# Sequence changes in a minibinder against a SUKH-3 domain protein

The target is a SUKH-3 domain containing protein from Actinomycetes.

Target sequence: MGIFPDEVDRVLREAGWTPGRQVNAEPWLAAFEAEGLLRNPVVSAFLTEFGGLAVNISGPGISRAREPFEFNPMLCLGEGDRFLEWGEEIKKSIFPVGVHDEGRFFLGVDERGELYLVETWVASFGRMPEAMSNLILGVQATVIDNGST

Starting binder sequence: MSKPALKKYFASASMAYRAVRDEYRGQRFPEGDIPRLLTAFREILPEAEALGDKIWIRDARKYIALLEAQ

Every structure and outcome below is a computational prediction, not a laboratory measurement.

1. With D59N, the binder is predicted to bind worse than the starting design. Asp59, on its third helix, forms a salt bridge with target Arg82 and rests against Thr120, although it also lies near the negative Glu119. Asparagine has nearly the same shape but no charge, and the variant cannot be placed on the target with confidence. The attraction to Arg82 probably outweighs any repulsion from Glu119. Asp59 stays.

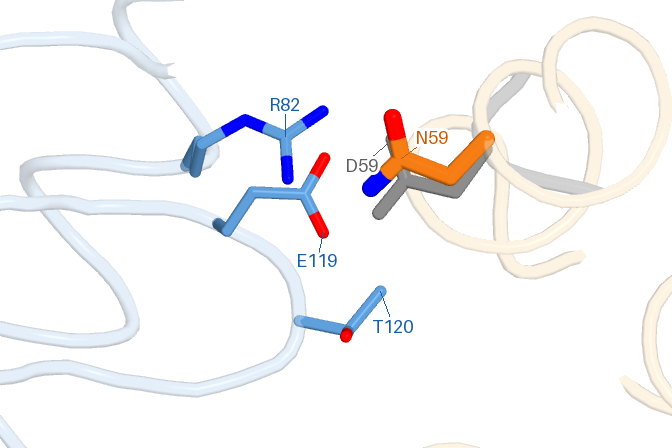
D59N is overlaid on the earlier design's pose, with the old side chain in gray, the new one in orange and target Arg82, Glu119 and Thr120 in blue. Here and below, any dashes link polar atoms that lie close in one sampled model; the description keeps to bonds found in a majority of the models.

2. Y63F leaves the modelled interface about as good as before. Tyr63, also on binder helix 3, makes a hydrogen bond to target Glu119. Phenylalanine keeps the ring without the hydroxyl and only grazes target Glu119 and Thr120, while binder Pro4 picks up a contact with target Thr149. The hydrogen bond appears dispensable here, but removing it offers no advantage, so the mutation is not kept.

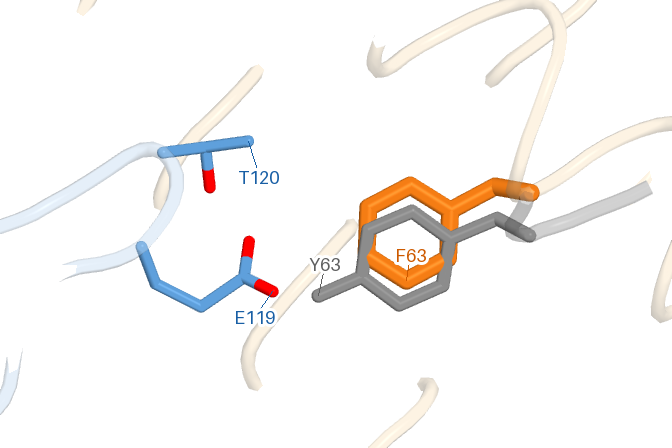
Y63F is shown beside target Glu119 and Thr120.

3. R25E is computed to be unfavorable. Arg25 sits in the loop after binder helix 1, close to the like charge of target Arg104. Glutamate might seem a better neighbor, yet the variant has no dependable binding pose. One possible reason is that this part of the target also holds the acidic Glu67 and Asp101, so reversing the charge trades one repulsion for others. Arg25 is retained.

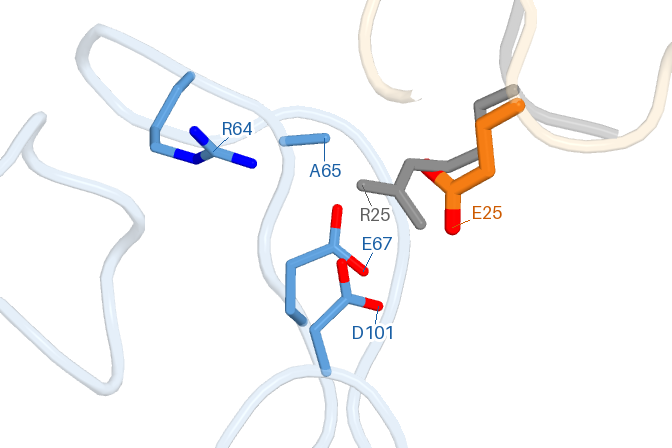
R25E is overlaid on the earlier pose, near target Arg64, Glu67 and Asp101.

4. The double mutation S14A/R58A is expected to hurt. Ser14 on binder helix 1 makes a hydrogen bond to target Thr120, and Arg58 on binder helix 3 forms salt bridges with target Glu79 and Asp81. Alanine can supply neither kind of interaction, and the binder's placement becomes uncertain. Because the mutations come together, their separate costs are unknown. Neither is carried forward.

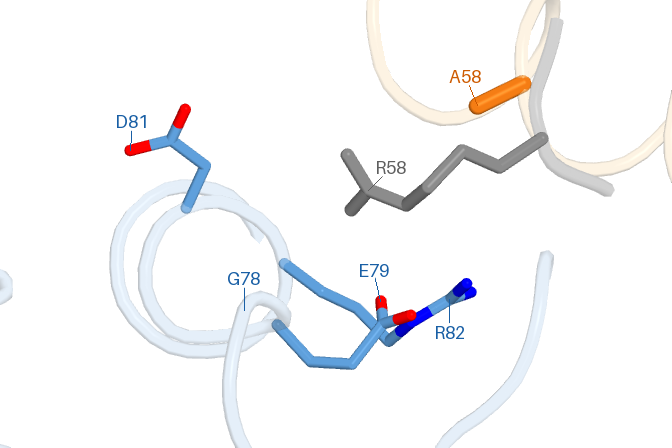
R58A is shown with target Gly78, Glu79, Asp81 and Arg82.

5. Y24H makes no appreciable difference to predicted binding. Position 24 lies on binder helix 1, and neither tyrosine nor histidine keeps a consistent contact with the target from there. A neutral result is reasonable for a side chain outside the interface, provided the fold tolerates the exchange. The starting sequence remains the best design so far.

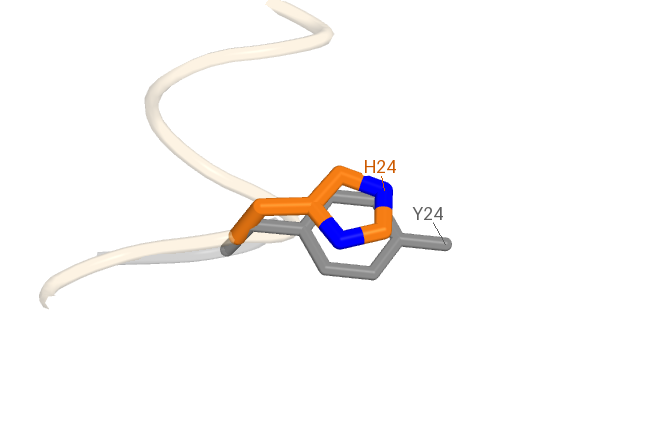
Y24H is shown with no target residue near enough to draw.

6. R21K is computed to be roughly neutral. On binder helix 1, Arg21 pairs with target Asp101 but lies near the positive Arg64 and Arg104. Lysine keeps that salt bridge, adds one to target Glu67, and lies against Asp101 and Arg104. It still holds a positive charge beside Arg104, which may be why the added contacts bring no net benefit. The mutation is set aside.

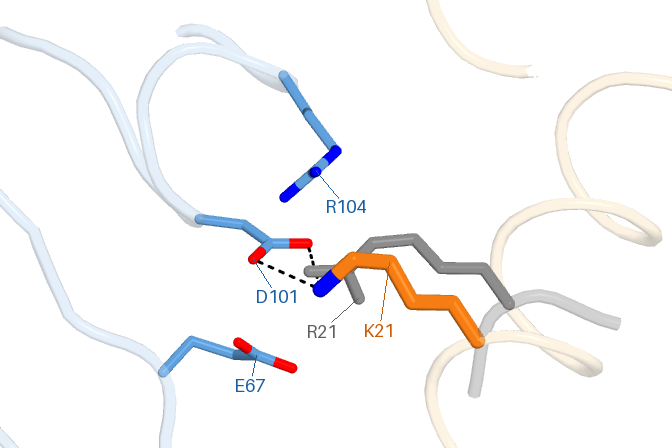
R21K appears among target Glu67, Asp101 and Arg104.

7. With K8A/R58E, the modelled interface deteriorates. Lys8 on binder helix 1 only brushes target Ser148 and Thr149, whereas binder Arg58 pairs with target Glu79 and Asp81. No reliable pose emerges, but in the old arrangement Glu58 would face these acids with a negative charge of its own. That makes the reversal the likelier cause, although this step does not isolate it. Both mutations are dropped.

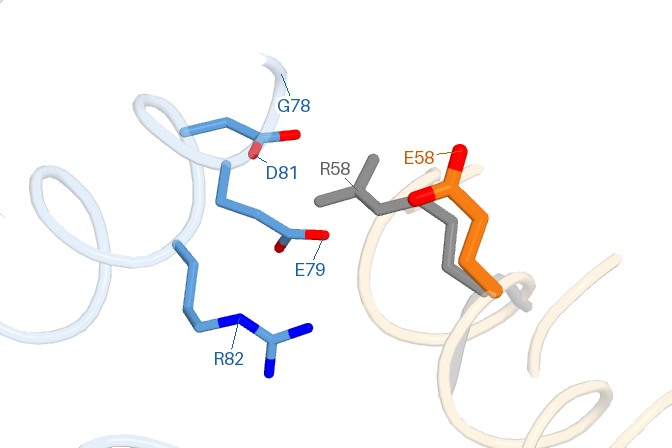
R58E is overlaid on the earlier pose, beside target Glu79, Asp81 and Arg82.

8. D22N/D59N is inferior by the score. Each mutation neutralizes a binder aspartate that pairs with a target arginine: Asp22 on helix 1 with Arg64, and Asp59 with Arg82. The variant lacks a well-defined position on the target and is discarded. Since D59N is unfavorable alone in step 1, this result says little about the need for Asp22.

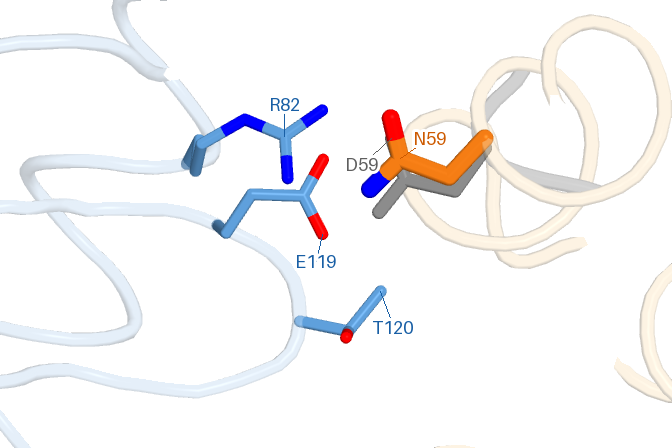
D59N is superimposed on the earlier pose with target Arg82, Glu119 and Thr120.

9. The K7L/K54I variant is predicted to bind worse. Lys7 on binder helix 1 forms a salt bridge with target Glu89, while Lys54 on binder helix 3 scarcely reaches target Asp81. With hydrophobic residues at both positions, the pose is uncertain. Losing positive charge opposite an acidic target helix is a plausible explanation, though neither mutation can be singled out. Both lysines stay.

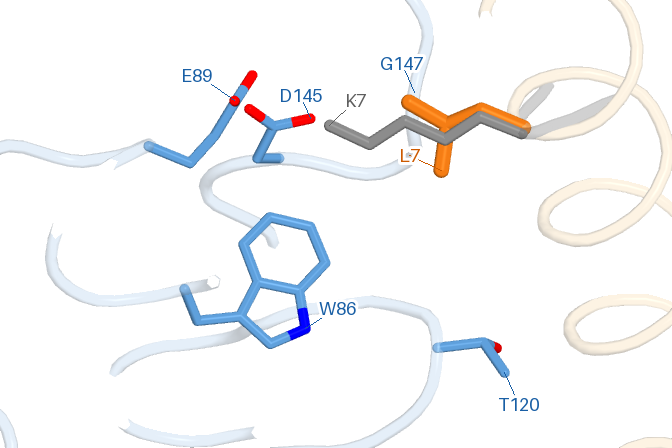
K7L is overlaid on the earlier pose, near target Trp86, Glu89, Thr120 and Asp145.

10. R58K is computed to be unfavorable. Lysine preserves the positive charge that binder Arg58 presents to target Glu79 and Asp81, yet no trustworthy complex results. Charge alone therefore seems insufficient. Arginine reaches farther, and its flat guanidinium group can donate hydrogen bonds in several directions, which may let it span neighboring carboxylates as lysine cannot. Arg58 is kept.

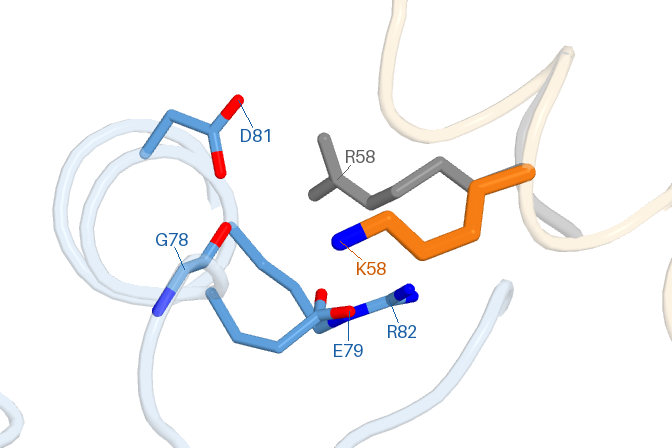
R58K is superimposed on the earlier pose with target Gly78, Glu79, Asp81 and Arg82.

11. R58V is also expected to hurt. Valine is short and uncharged, so it cannot replace the salt bridges to target Glu79 and Asp81, and its branched side chain is less suited to a helix. The binder again cannot be positioned reliably. Together with the lysine result, this suggests that position 58 needs both the charge and the geometry of arginine. The starting sequence is still the best design so far.

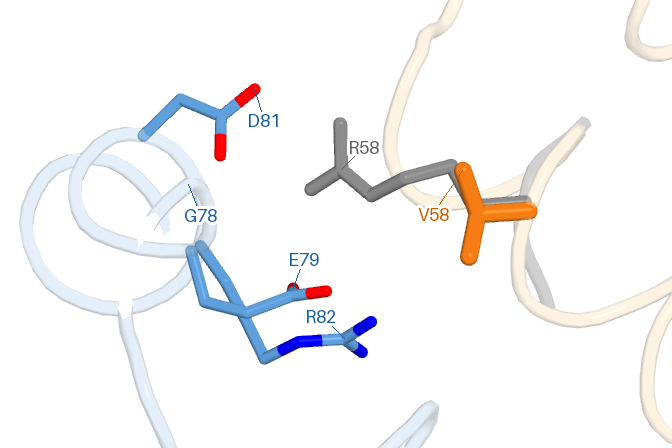
R58V is overlaid on the earlier pose, facing target Glu79, Asp81 and Arg82.

12. With R18H, the modelled interface improves greatly. Arg18 on binder helix 1 lies against target Phe105 and Trp121 but brings a positive charge close to Arg64. His18 keeps the contact with Phe105, packs against target Arg104, and makes hydrogen bonds to Arg104 and Glu119, including a backbone hydrogen bond with Arg104. Elsewhere, binder Trp56 gains a contact with target Trp86. A compact, mostly neutral ring that can donate and accept hydrogen bonds probably suits this arginine-rich spot better than another cation does. The R18H variant becomes the best design so far.

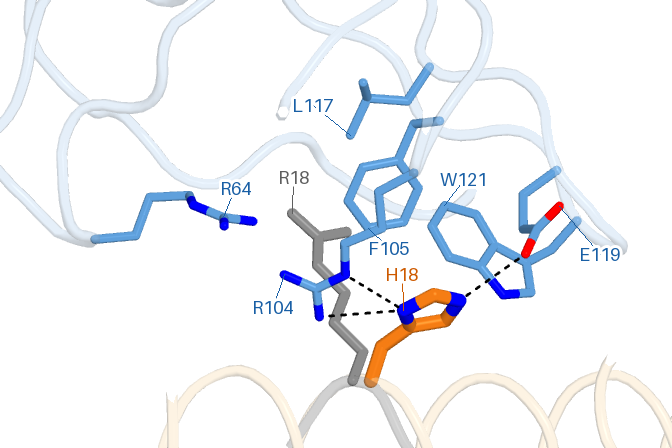
R18H is shown among target Arg64, Arg104, Phe105, Glu119 and Trp121.

13. Adding F10I/R21F gives a design that is predicted to bind better. Both positions are on binder helix 1. Ile10 rests on target Thr120 as Phe10 does, and Phe21 preserves the packing of Arg21 against target Arg104 without the like charge. Binder Lys3 and Lys7 gain salt bridges to target Glu85, and binder Ser14 recovers its hydrogen bond to Thr120, while His18 loses its bond to target Glu119. Relief of repulsion at position 21 is an appealing explanation, but the credit cannot be divided between the mutations. Both join R18H in the best design so far.

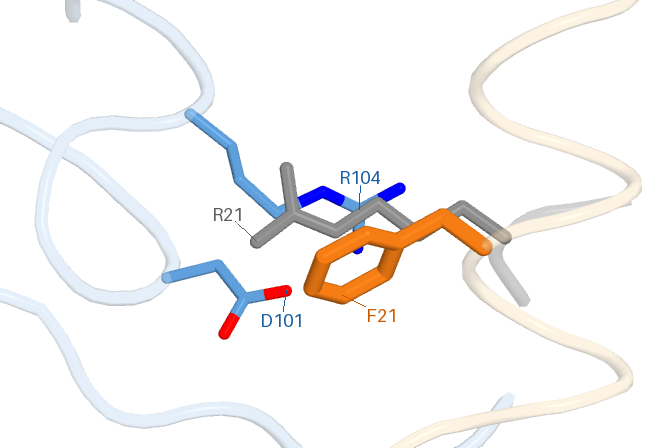
R21F is shown next to target Asp101 and Arg104.

14. D22K leaves predicted binding essentially unchanged. Binder Asp22 now forms salt bridges with target Arg64 and Arg104, while lying near the acidic Asp101. Lys22 makes no lasting target contact, and the backbone hydrogen bond between binder His18 and Arg104 disappears. Binder Arg25 is no longer close to Arg64, which may compensate in part, but the contacts do not fully explain why these losses are tolerated. Asp22 stays.

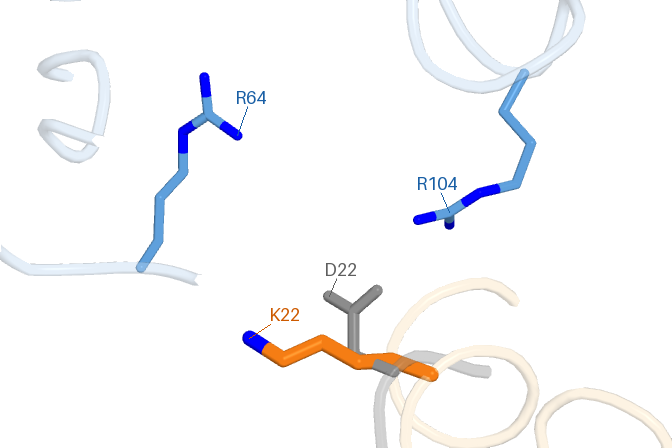
D22K appears beside target Arg64 and Arg104.

15. R25K/I55V is about level with the best design so far by the score. In the binder loop, Lys25 keeps the salt bridges that Arg25 now makes to target Glu67 and Asp101, and it remains near Arg104. On binder helix 3, Val55 lies against target Asp81, Arg82 and Glu85, just as Ile55 does. These conservative exchanges seem to preserve each position's role, although binder Lys3 and Lys7 lose their pairing with Glu85. Neither mutation is adopted.

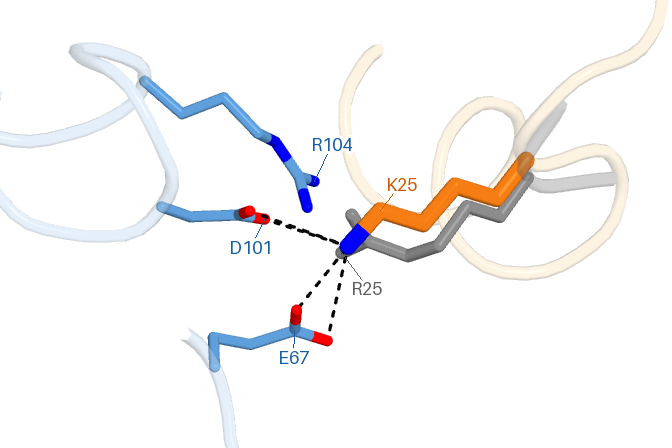
R25K is shown with target Glu67, Asp101 and Arg104.

16. The modelled interface deteriorates with I10M. Methionine still touches target Thr120, but binder Ser14 loses its hydrogen bond to that residue as binder Asp59 gains one. Target Glu85 loses its salt bridges to binder Lys3 and Lys7 and now lies near the binder's acidic Asp53. The branched isoleucine may seat helix 1 better than flexible methionine does. This is tentative, since the same changes around Glu85 carry no clear cost in step 15. Ile10 is retained.

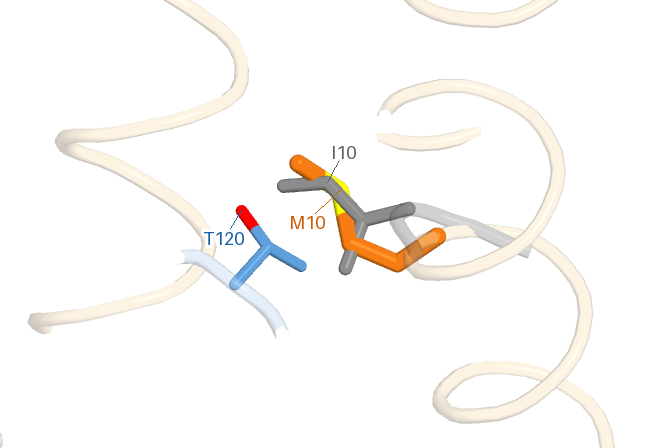
I10M is shown against target Thr120.

17. R58S/Y63N is predicted to bind far worse. Binder helix 3 gives up the salt bridges from Arg58 to target Glu79 and Asp81, along with the hydrogen bond from Tyr63 to target Glu119. Neither shorter replacement holds a stable contact, and binder Lys3 and Lys7 also disengage from target Glu85. Steps 10 and 11 suggest that losing Arg58 contributes. Removing the ring at position 63 may add to the cost, a possibility that Y63F does not test. The pair is rejected.

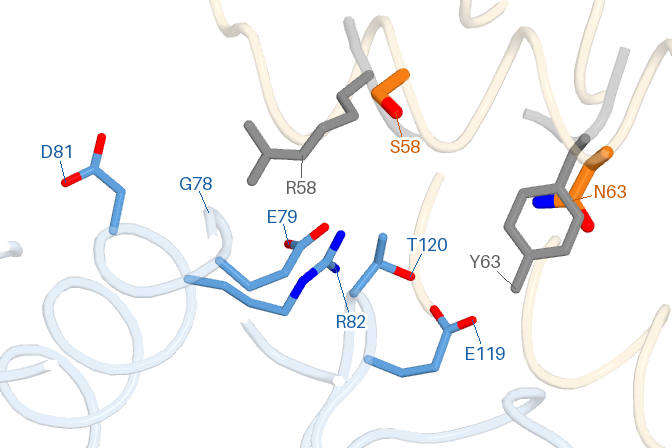
R58S/Y63N is shown with target Glu79, Asp81, Arg82, Glu119 and Thr120.

18. K3R/A11T is expected neither to help nor to hurt. Both mutations lie on binder helix 1. Thr11 contacts target Trp121 as Ala11 does, suggesting room for a slightly larger side chain. Arg3 does not maintain the salt bridge that Lys3 makes to target Glu85, and binder Lys7 loses that partner too. As in step 15, pairing with Glu85 appears to matter little. The best design so far is unchanged.

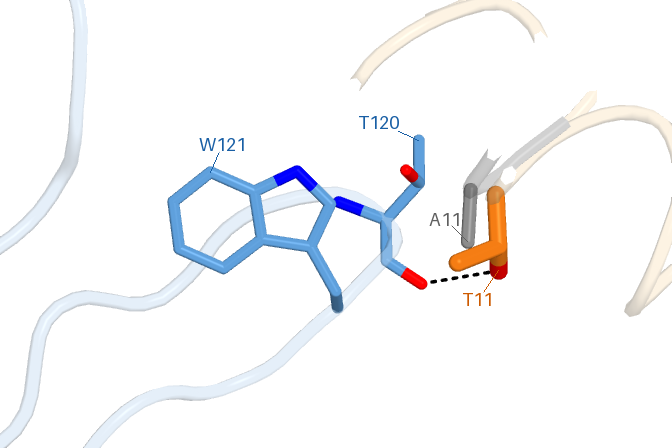
A11T appears next to target Thr120 and Trp121.

19. W56L is computed to be favorable. Trp56 on binder helix 3 rests against target Thr120, whereas Leu56 has no persistent target contact. The gains appear at other binder positions, where Arg58 now packs against target Glu79 and Tyr63 against target Glu119. In exchange, binder Ser14 loses its packing on Thr120, though not its hydrogen bond, and binder Asp53 comes near target Glu85. The benefit is probably indirect: replacing the bulky indole with a smaller, helix-friendly side chain may let helix 3 settle more snugly. The mutation is kept.

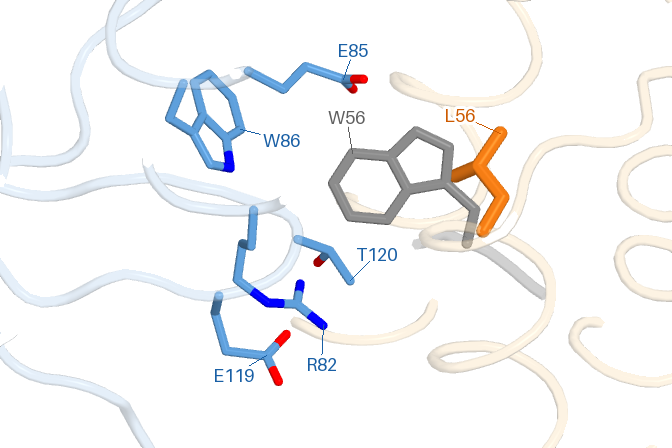
W56L is shown with target Arg82, Glu85, Trp86, Glu119 and Thr120.

The best design overall carries F10I/R18H/R21F/W56L. It is predicted to bind far better than the starting design, and its interface is modelled with confidence.

Final binder sequence: MSKPALKKYIASASMAYHAVFDEYRGQRFPEGDIPRLLTAFREILPEAEALGDKILIRDARKYIALLEAQ

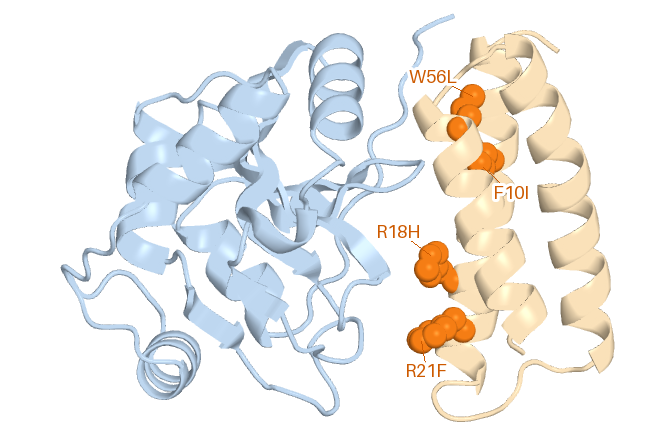
The final complex has the target in pale blue and the binder in pale orange, with the side chains that differ from the start as orange spheres.

Against this target, the predictions favor a binder that presents helices 1 and 3 and matches each local patch of charge. On binder helix 3, the clearest preferences are arginine at position 58, spanning target Glu79 and Asp81, and aspartate at position 59, paired with target Arg82. Binder Lys62 and Tyr63 engage target Glu119, although the tyrosine hydroxyl appears optional. A branched hydrophobic residue at position 55 lies along the target helix, and leucine is preferred to tryptophan at position 56.

On binder helix 1, the predictions favor histidine at position 18, packing against target Arg104 and Phe105 and hydrogen bonding to Arg104. Phenylalanine at position 21 and isoleucine at position 10 are favored as a pair, lying against target Arg104 and Thr120 respectively. Binder Ser14 adds a hydrogen bond to Thr120, while Met15 and a small residue at position 11 cover target Trp121. Binder Lys7 meets target Glu89, and arginine or lysine at loop position 25 meets target Glu67 and Asp101. Binder positions 3, 22 and 24 tolerate the substitutions tried in steps 18, 14 and 5, even where a salt bridge is lost.

The predictions argue against replacing binder Arg58, even with lysine, and against asparagine at position 59, glutamate at position 25, methionine at position 10, or hydrophobic residues at both 7 and 54. They also disfavor arginine at position 18, where a compact polar ring appears to be the better neighbor for the target's own arginines.